# Mutational analysis of a minibinder against a SpoIIAA-like protein

SpoIIAA-like target: MPLHMDIMPIQRLVVIVAHGEITADDLANNVKELIEAKVSHYAKIIDVSSSHWVLTKEQIDAIAERLRGDPDSEMRAPVAFIVSANDEGFAQAFAGITAGDRPVRLFHSLHQARRWLEELRLAA

Starting minibinder: SSIEEEIESVRRRRQTLTSIAEIFLSFLGPSSDSPEARRRRRRFRAGVRRALRSYDREIEALRRLL

All structures and outcomes described here are computed predictions, and real binding may differ.

## 1. R13H, I23Y, F44I and R50S

With R13H, I23Y, F44I and R50S in place, predicted binding falls sharply. In the starting design, I23 on the first helix nestles among target L27, W53, I60 and L67, while F44 on the second meets target A93, F94 and I97. Both arginines are peripheral. Tyrosine may crowd the first site and isoleucine underfill the second, but the variant cannot be placed reliably on the target, so the cause is uncertain.

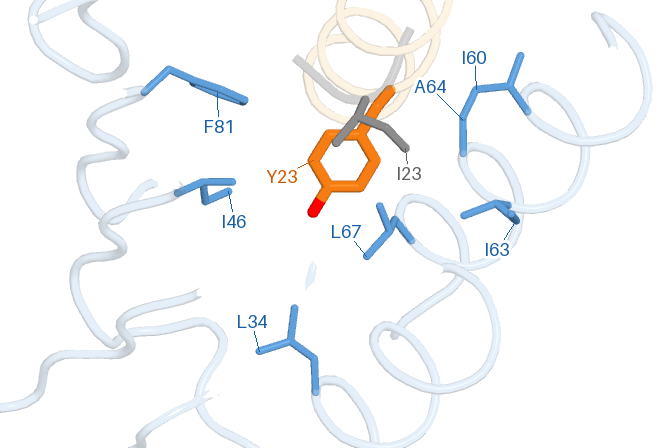
I23Y overlaid on the earlier pose, with the old side chain gray, the new one orange and target residues, including I60, I63 and L67, blue. Only one of the repeated predictions is pictured each time, with dashes for its possible hydrogen bonds; the text follows the consensus of the predictions, so the two can differ.

## 2. Q15E and S54G

There is reason to expect that Q15E and S54G make binding neither stronger nor weaker. Binder Q15 hydrogen-bonds to the backbone of target L55, whereas E15 bonds to target H52 and lies against V54, plausibly an even trade. S54G removes only a glancing contact with target Q92. The starting sequence remains the working design.

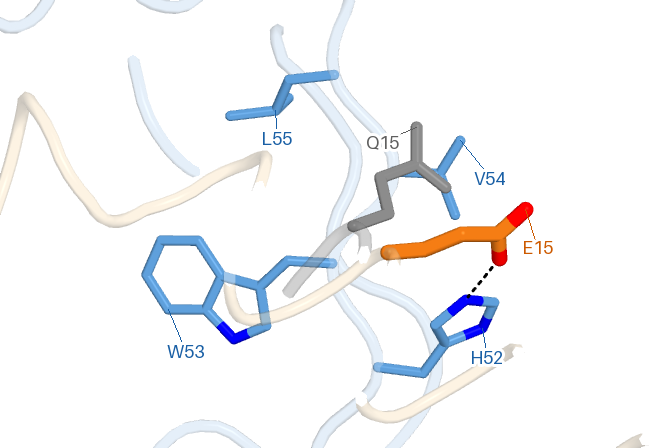
Q15E beside target H52, W53, V54 and L55.

## 3. I23A and F24Q

I23A and F24Q are worth a look, because together they are predicted to impair binding severely. Alanine removes most of the side chain that reaches target L27 and W53. Glutamine puts a polar amide where binder F24 meets the nonpolar target residues F81, F94, I97 and V104. No dependable complex emerges, but lost hydrophobic burial is a reasonable inference.

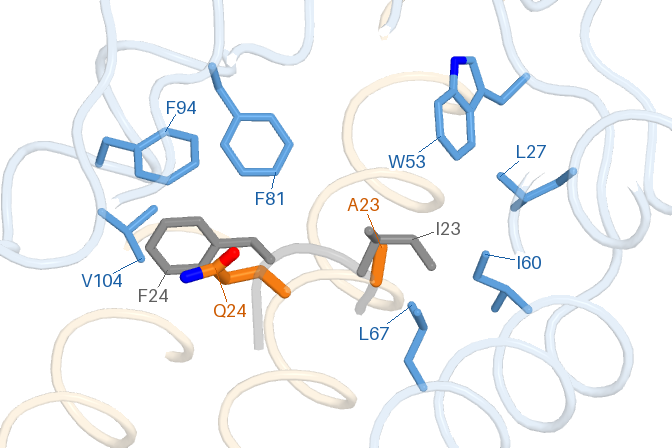
I23A and F24Q overlaid on the earlier pose, near target L27, W53, F81 and F94.

## 4. R12G, Q15F, R43S and G47Y

With R12G, Q15F, R43S and G47Y, modelled binding drops steeply. In the working design, R12 rests against target H52, while Q15 and R43 hydrogen-bond to the target backbone at L55 and G96. The mutations may remove these contacts, and tyrosine may be too bulky beside target Q92 and A93. The variant's position is too uncertain to separate these possibilities.

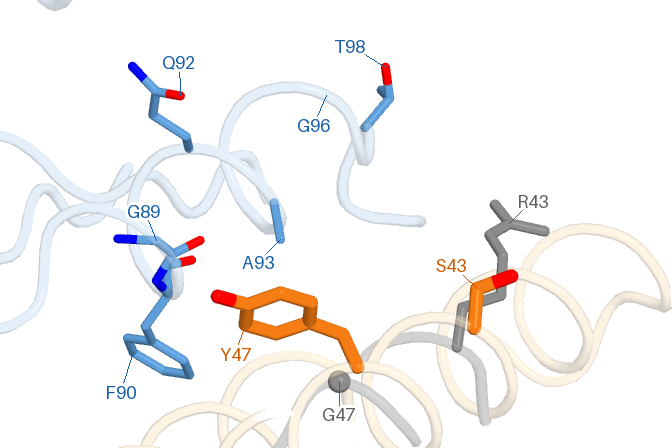
G47Y and R43S near target Q92, A93 and G96.

## 5. L28F and F44Y

L28F and F44Y can be expected to leave binding about level. Binder L28 only grazes target V104, while F28 engages it along with V79, F81 and R102. Binder Y44 keeps the phenylalanine's partners and adds target F90. However, the binder shifts, losing its R12 contact with target H52 and its Q15 bond to target L55. Gains and losses may cancel, and neither mutation is kept.

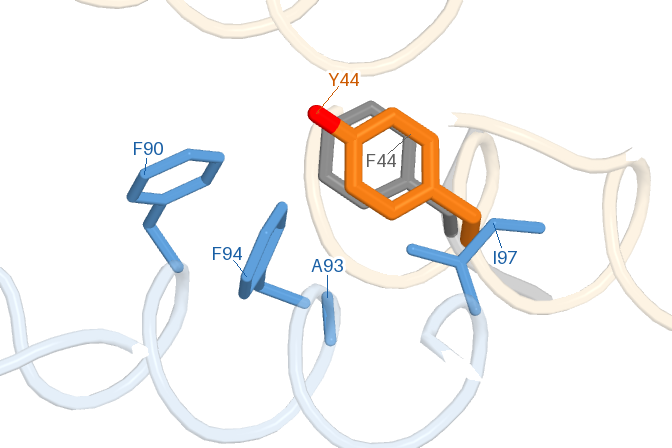
F44Y among target F90, A93, F94 and I97, with the old binder overlaid on the new pose.

## 6. Q15E, T16S, E22A and I23L

Q15E, T16S, E22A and I23L merit attention, because they greatly improve predicted binding. Binder E15 again bonds to target H52, and S16 preserves threonine's bond to the target W53 backbone. E22A removes a negative charge near target D61, leaving alanine against target K57. Binder L23 stays against target L27 and W53, and S19 gains bonds to the target backbone at W53 and L55.

Relief of charge repulsion and a better-seated helix are plausible explanations, although no mutation is isolated. All four pass into the working design.

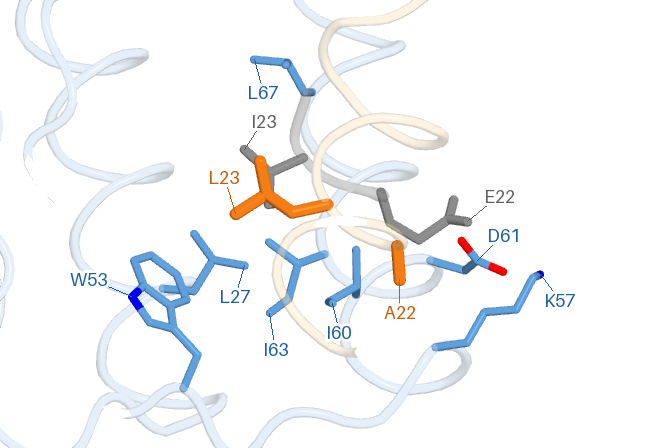
I23L and E22A near target L27, W53, K57 and D61.

## 7. G47N and R50I

With G47N and R50I added, computed binding rises. Both original residues make only marginal contact with the target. Binder N47 now lies against target A93 and hydrogen-bonds to the A95 backbone, while binder I50 leans on target Q92. Either or both may secure the second helix, and both join the working design.

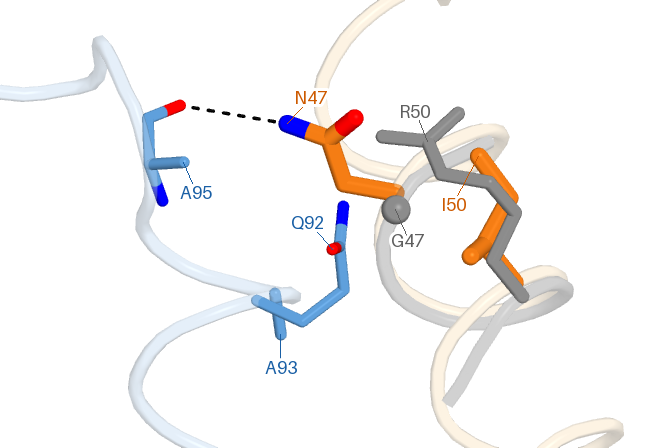
G47N and R50I beside target Q92, A93 and A95.

## 8. F24Y, G29W, N47T and Y55Q

There is reason to expect that F24Y, G29W, N47T and Y55Q make binding much weaker. F24Y brings a hydroxyl toward nonpolar target F94, I97 and V104, and G29W replaces a flexible loop residue whose backbone bonds to target R76. N47T and Y55Q endanger hydrogen bonds to target A95 and D87, respectively. Without a trustworthy model of the complex, these explanations remain tentative.

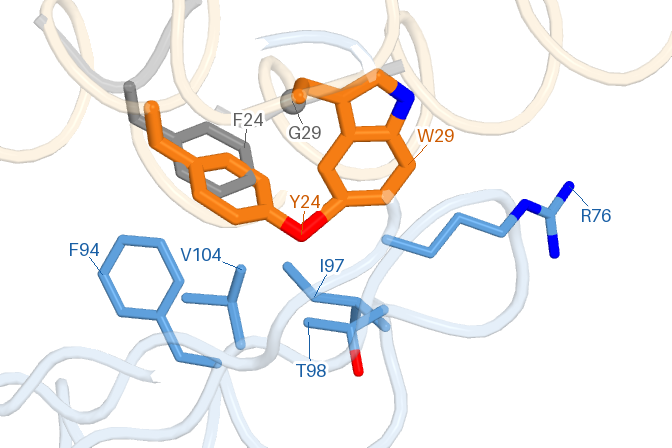
F24Y and G29W near target R76, F94, I97 and V104.

## 9. A37R and A51G

A37R and A51G deserve a look, because they are predicted to weaken binding greatly. Binder position 37 has no lasting target contact before or after. Binder A51 sits against target G89 and Q92, which G51 only brushes, and binder L23 loses contact with target L27 and W53. Glycine may both remove a close-fitting methyl group and loosen the helix, though an indirect effect of A37R cannot be excluded.

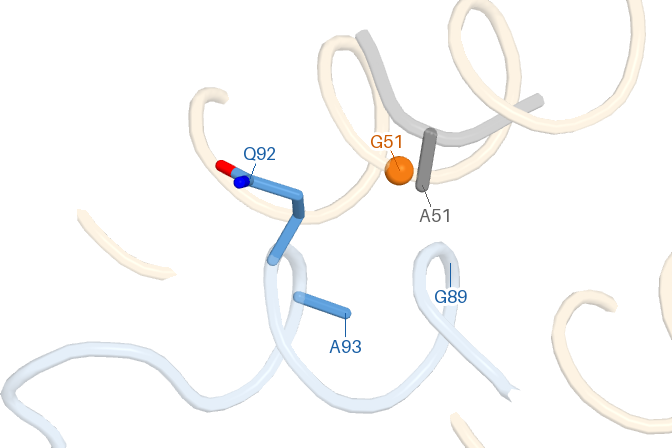
A51G opposite target G89, Q92 and A93.

## 10. S1M and I20F

With S1M and I20F in place, predicted binding falls far below that of the working design. The binder's first residue stays free of the target. Binder I20 fits against target V48, W53 and F90, whereas F20 lies among F81, F90 and F94. Binder F27 also loses target V31 and I60, suggesting that the larger ring disturbs packing further along the helix.

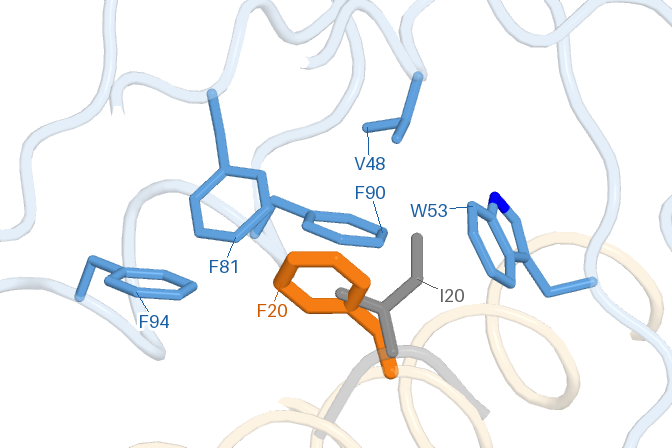
I20F among target V48, W53, F81, F90 and F94.

## 11. V10T and I20F

V10T and I20F are expected to make binding far weaker. Binder position 10 forms no stable target contact with either side chain. F20 retains target V48 this time, but binder L17, L23 and F24 lose target A93, L27 and I97, respectively. A similar decline with a different companion mutation points to I20F as the likely cause.

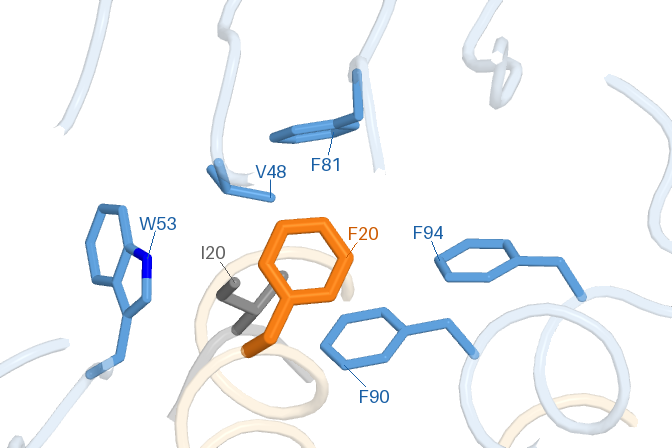
I20F with target V48, W53 and the phenylalanines F81, F90 and F94.

## 12. E15K, L17M, F27L and A51G

E15K, L17M, F27L and A51G are instructive, because they severely impair modelled binding. Binder K15 lacks glutamate's bond to target H52, and M17 trades target A93 for D87. In the working design, F27 spans target V31, I60, I63, A64 and L67; its leucine replacement meets target V79 and F81 instead as the binder shifts. Binder G51 again makes only faint contact. Responsibility cannot be assigned to any one mutation.

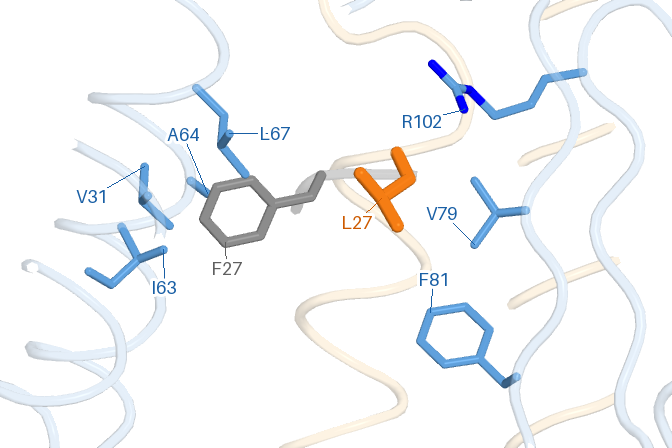
F27L near target V31, L67, V79 and F81.

## 13. S19T, I20F, G29F and A51G

With S19T, I20F, G29F and A51G, computed binding declines sharply. Binder T19 keeps the bond to the target backbone at W53 but not at L55, and binder S16 loses its bond to W53. F20 adds target F81, while F29 exchanges a backbone bond to target R76 for contact with I97 and A99. The new aromatic contacts apparently cannot compensate, and both I20F and A51G have accompanied earlier losses.

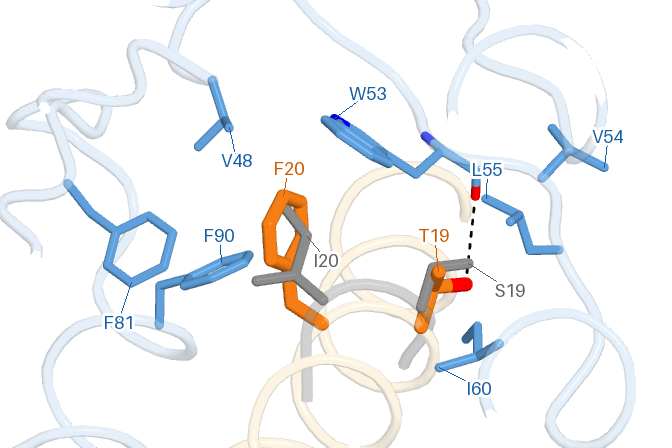
I20F and S19T near target V48, W53, L55 and F90.

## 14. S16Y, S19L, F24Y and S31W

There is reason to expect that S16Y, S19L, F24Y and S31W weaken binding greatly. Binder S16 and S19 both hydrogen-bond to the target backbone, and neither replacement does: Y16 reaches target V48, V83, S84 and F90, while L19 simply rests on target W53. Y24 retains target V104 but loses F94 and I97, and W31 only skims target M75. The lost hydrogen bonds probably contribute.

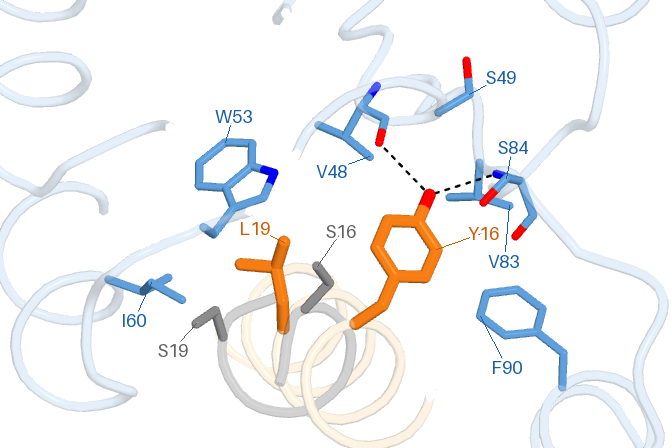
S16Y and S19L near target V48, W53, V83 and F90.

## 15. I20F and G29L

I20F and G29L are worth examining, because they lower predicted binding by a wide margin. Binder F20 leaves target V48 and W53 for F81 and F94, keeping F90. Binder L29 loses glycine's backbone bond to target R76 and finds no lasting substitute. The result fits a poor tolerance for phenylalanine at binder position 20, although the loop mutation may add to the cost.

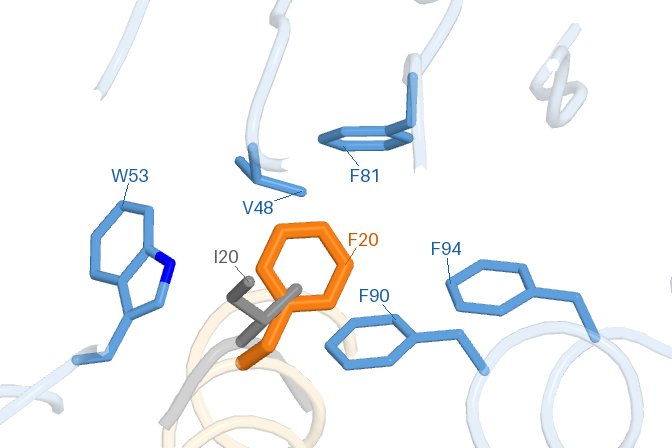
I20F surrounded by target V48, W53, F81, F90 and F94.

## 16. R13K and F27G

With R13K and F27G in place, expected binding falls steeply. Lysine preserves the positive charge beside target D87, but glycine removes the entire ring that covers target V31, I60, I63, A64 and L67. F27G therefore seems the likelier cause, though the mutations are not separated and the bound arrangement is unresolved.

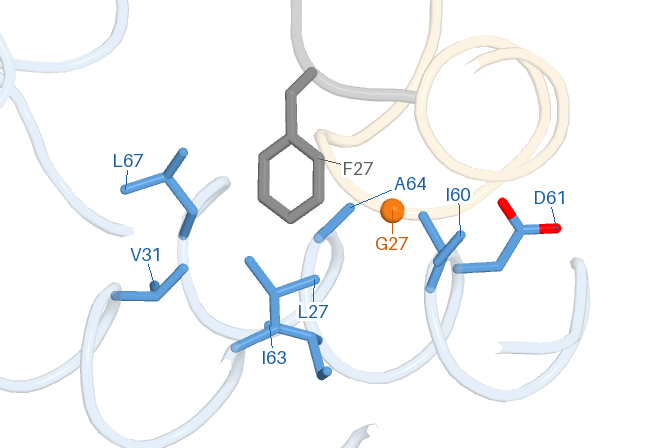
F27G overlaid on the earlier pose, near target V31, I60, A64 and L67.

## The resulting design and the target's preferences

The best design is variant 7, which carries Q15E, T16S, E22A, I23L, G47N and R50I. Its interface is modelled with confidence, and its predicted binding is far better than that of the start.

Final sequence: SSIEEEIESVRRRRESLTSIAALFLSFLGPSSDSPEARRRRRRFRANVRIALRSYDREIEALRRLL

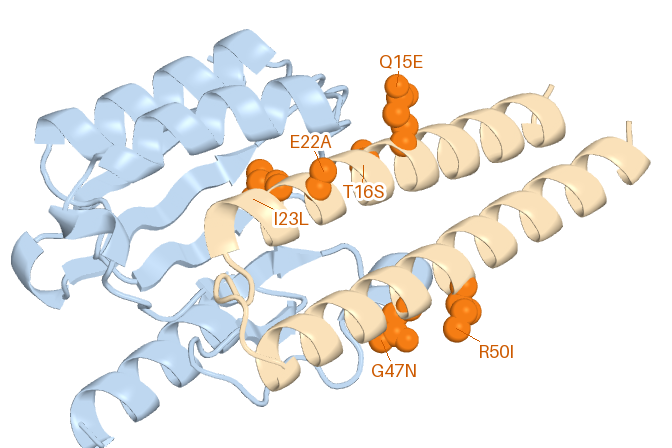
The final complex, with the target pale blue, the binder pale orange and side chains that differ from the start as orange spheres.

The predictions favor a first helix with a closely fitted hydrophobic face. Binder I20 and L23 supply aliphatic side chains around target W53, L17 covers target F90, and F24 and F27 supply nonpolar rings near target F94 and I60. Alongside this face, they favor serines at binder positions 16 and 19 that bond to the target backbone, and a small neutral residue at 22, near target D61. Binder E15 bonds to target H52 but shows no clear benefit of its own.

On the second helix, the favored design places F44 against target F94 and I97, A51 against G89 and I50 against Q92, with N47 and Y55 hydrogen-bonding to target A95 and D87.

The predictions argue most consistently against phenylalanine at binder position 20 and glycine at 51. With less certainty, since the mutations come in groups, they also disfavor alanine or tyrosine at 23, polar groups at 24, smaller residues at 27, and bulky replacements for binder S16, S19 or G29.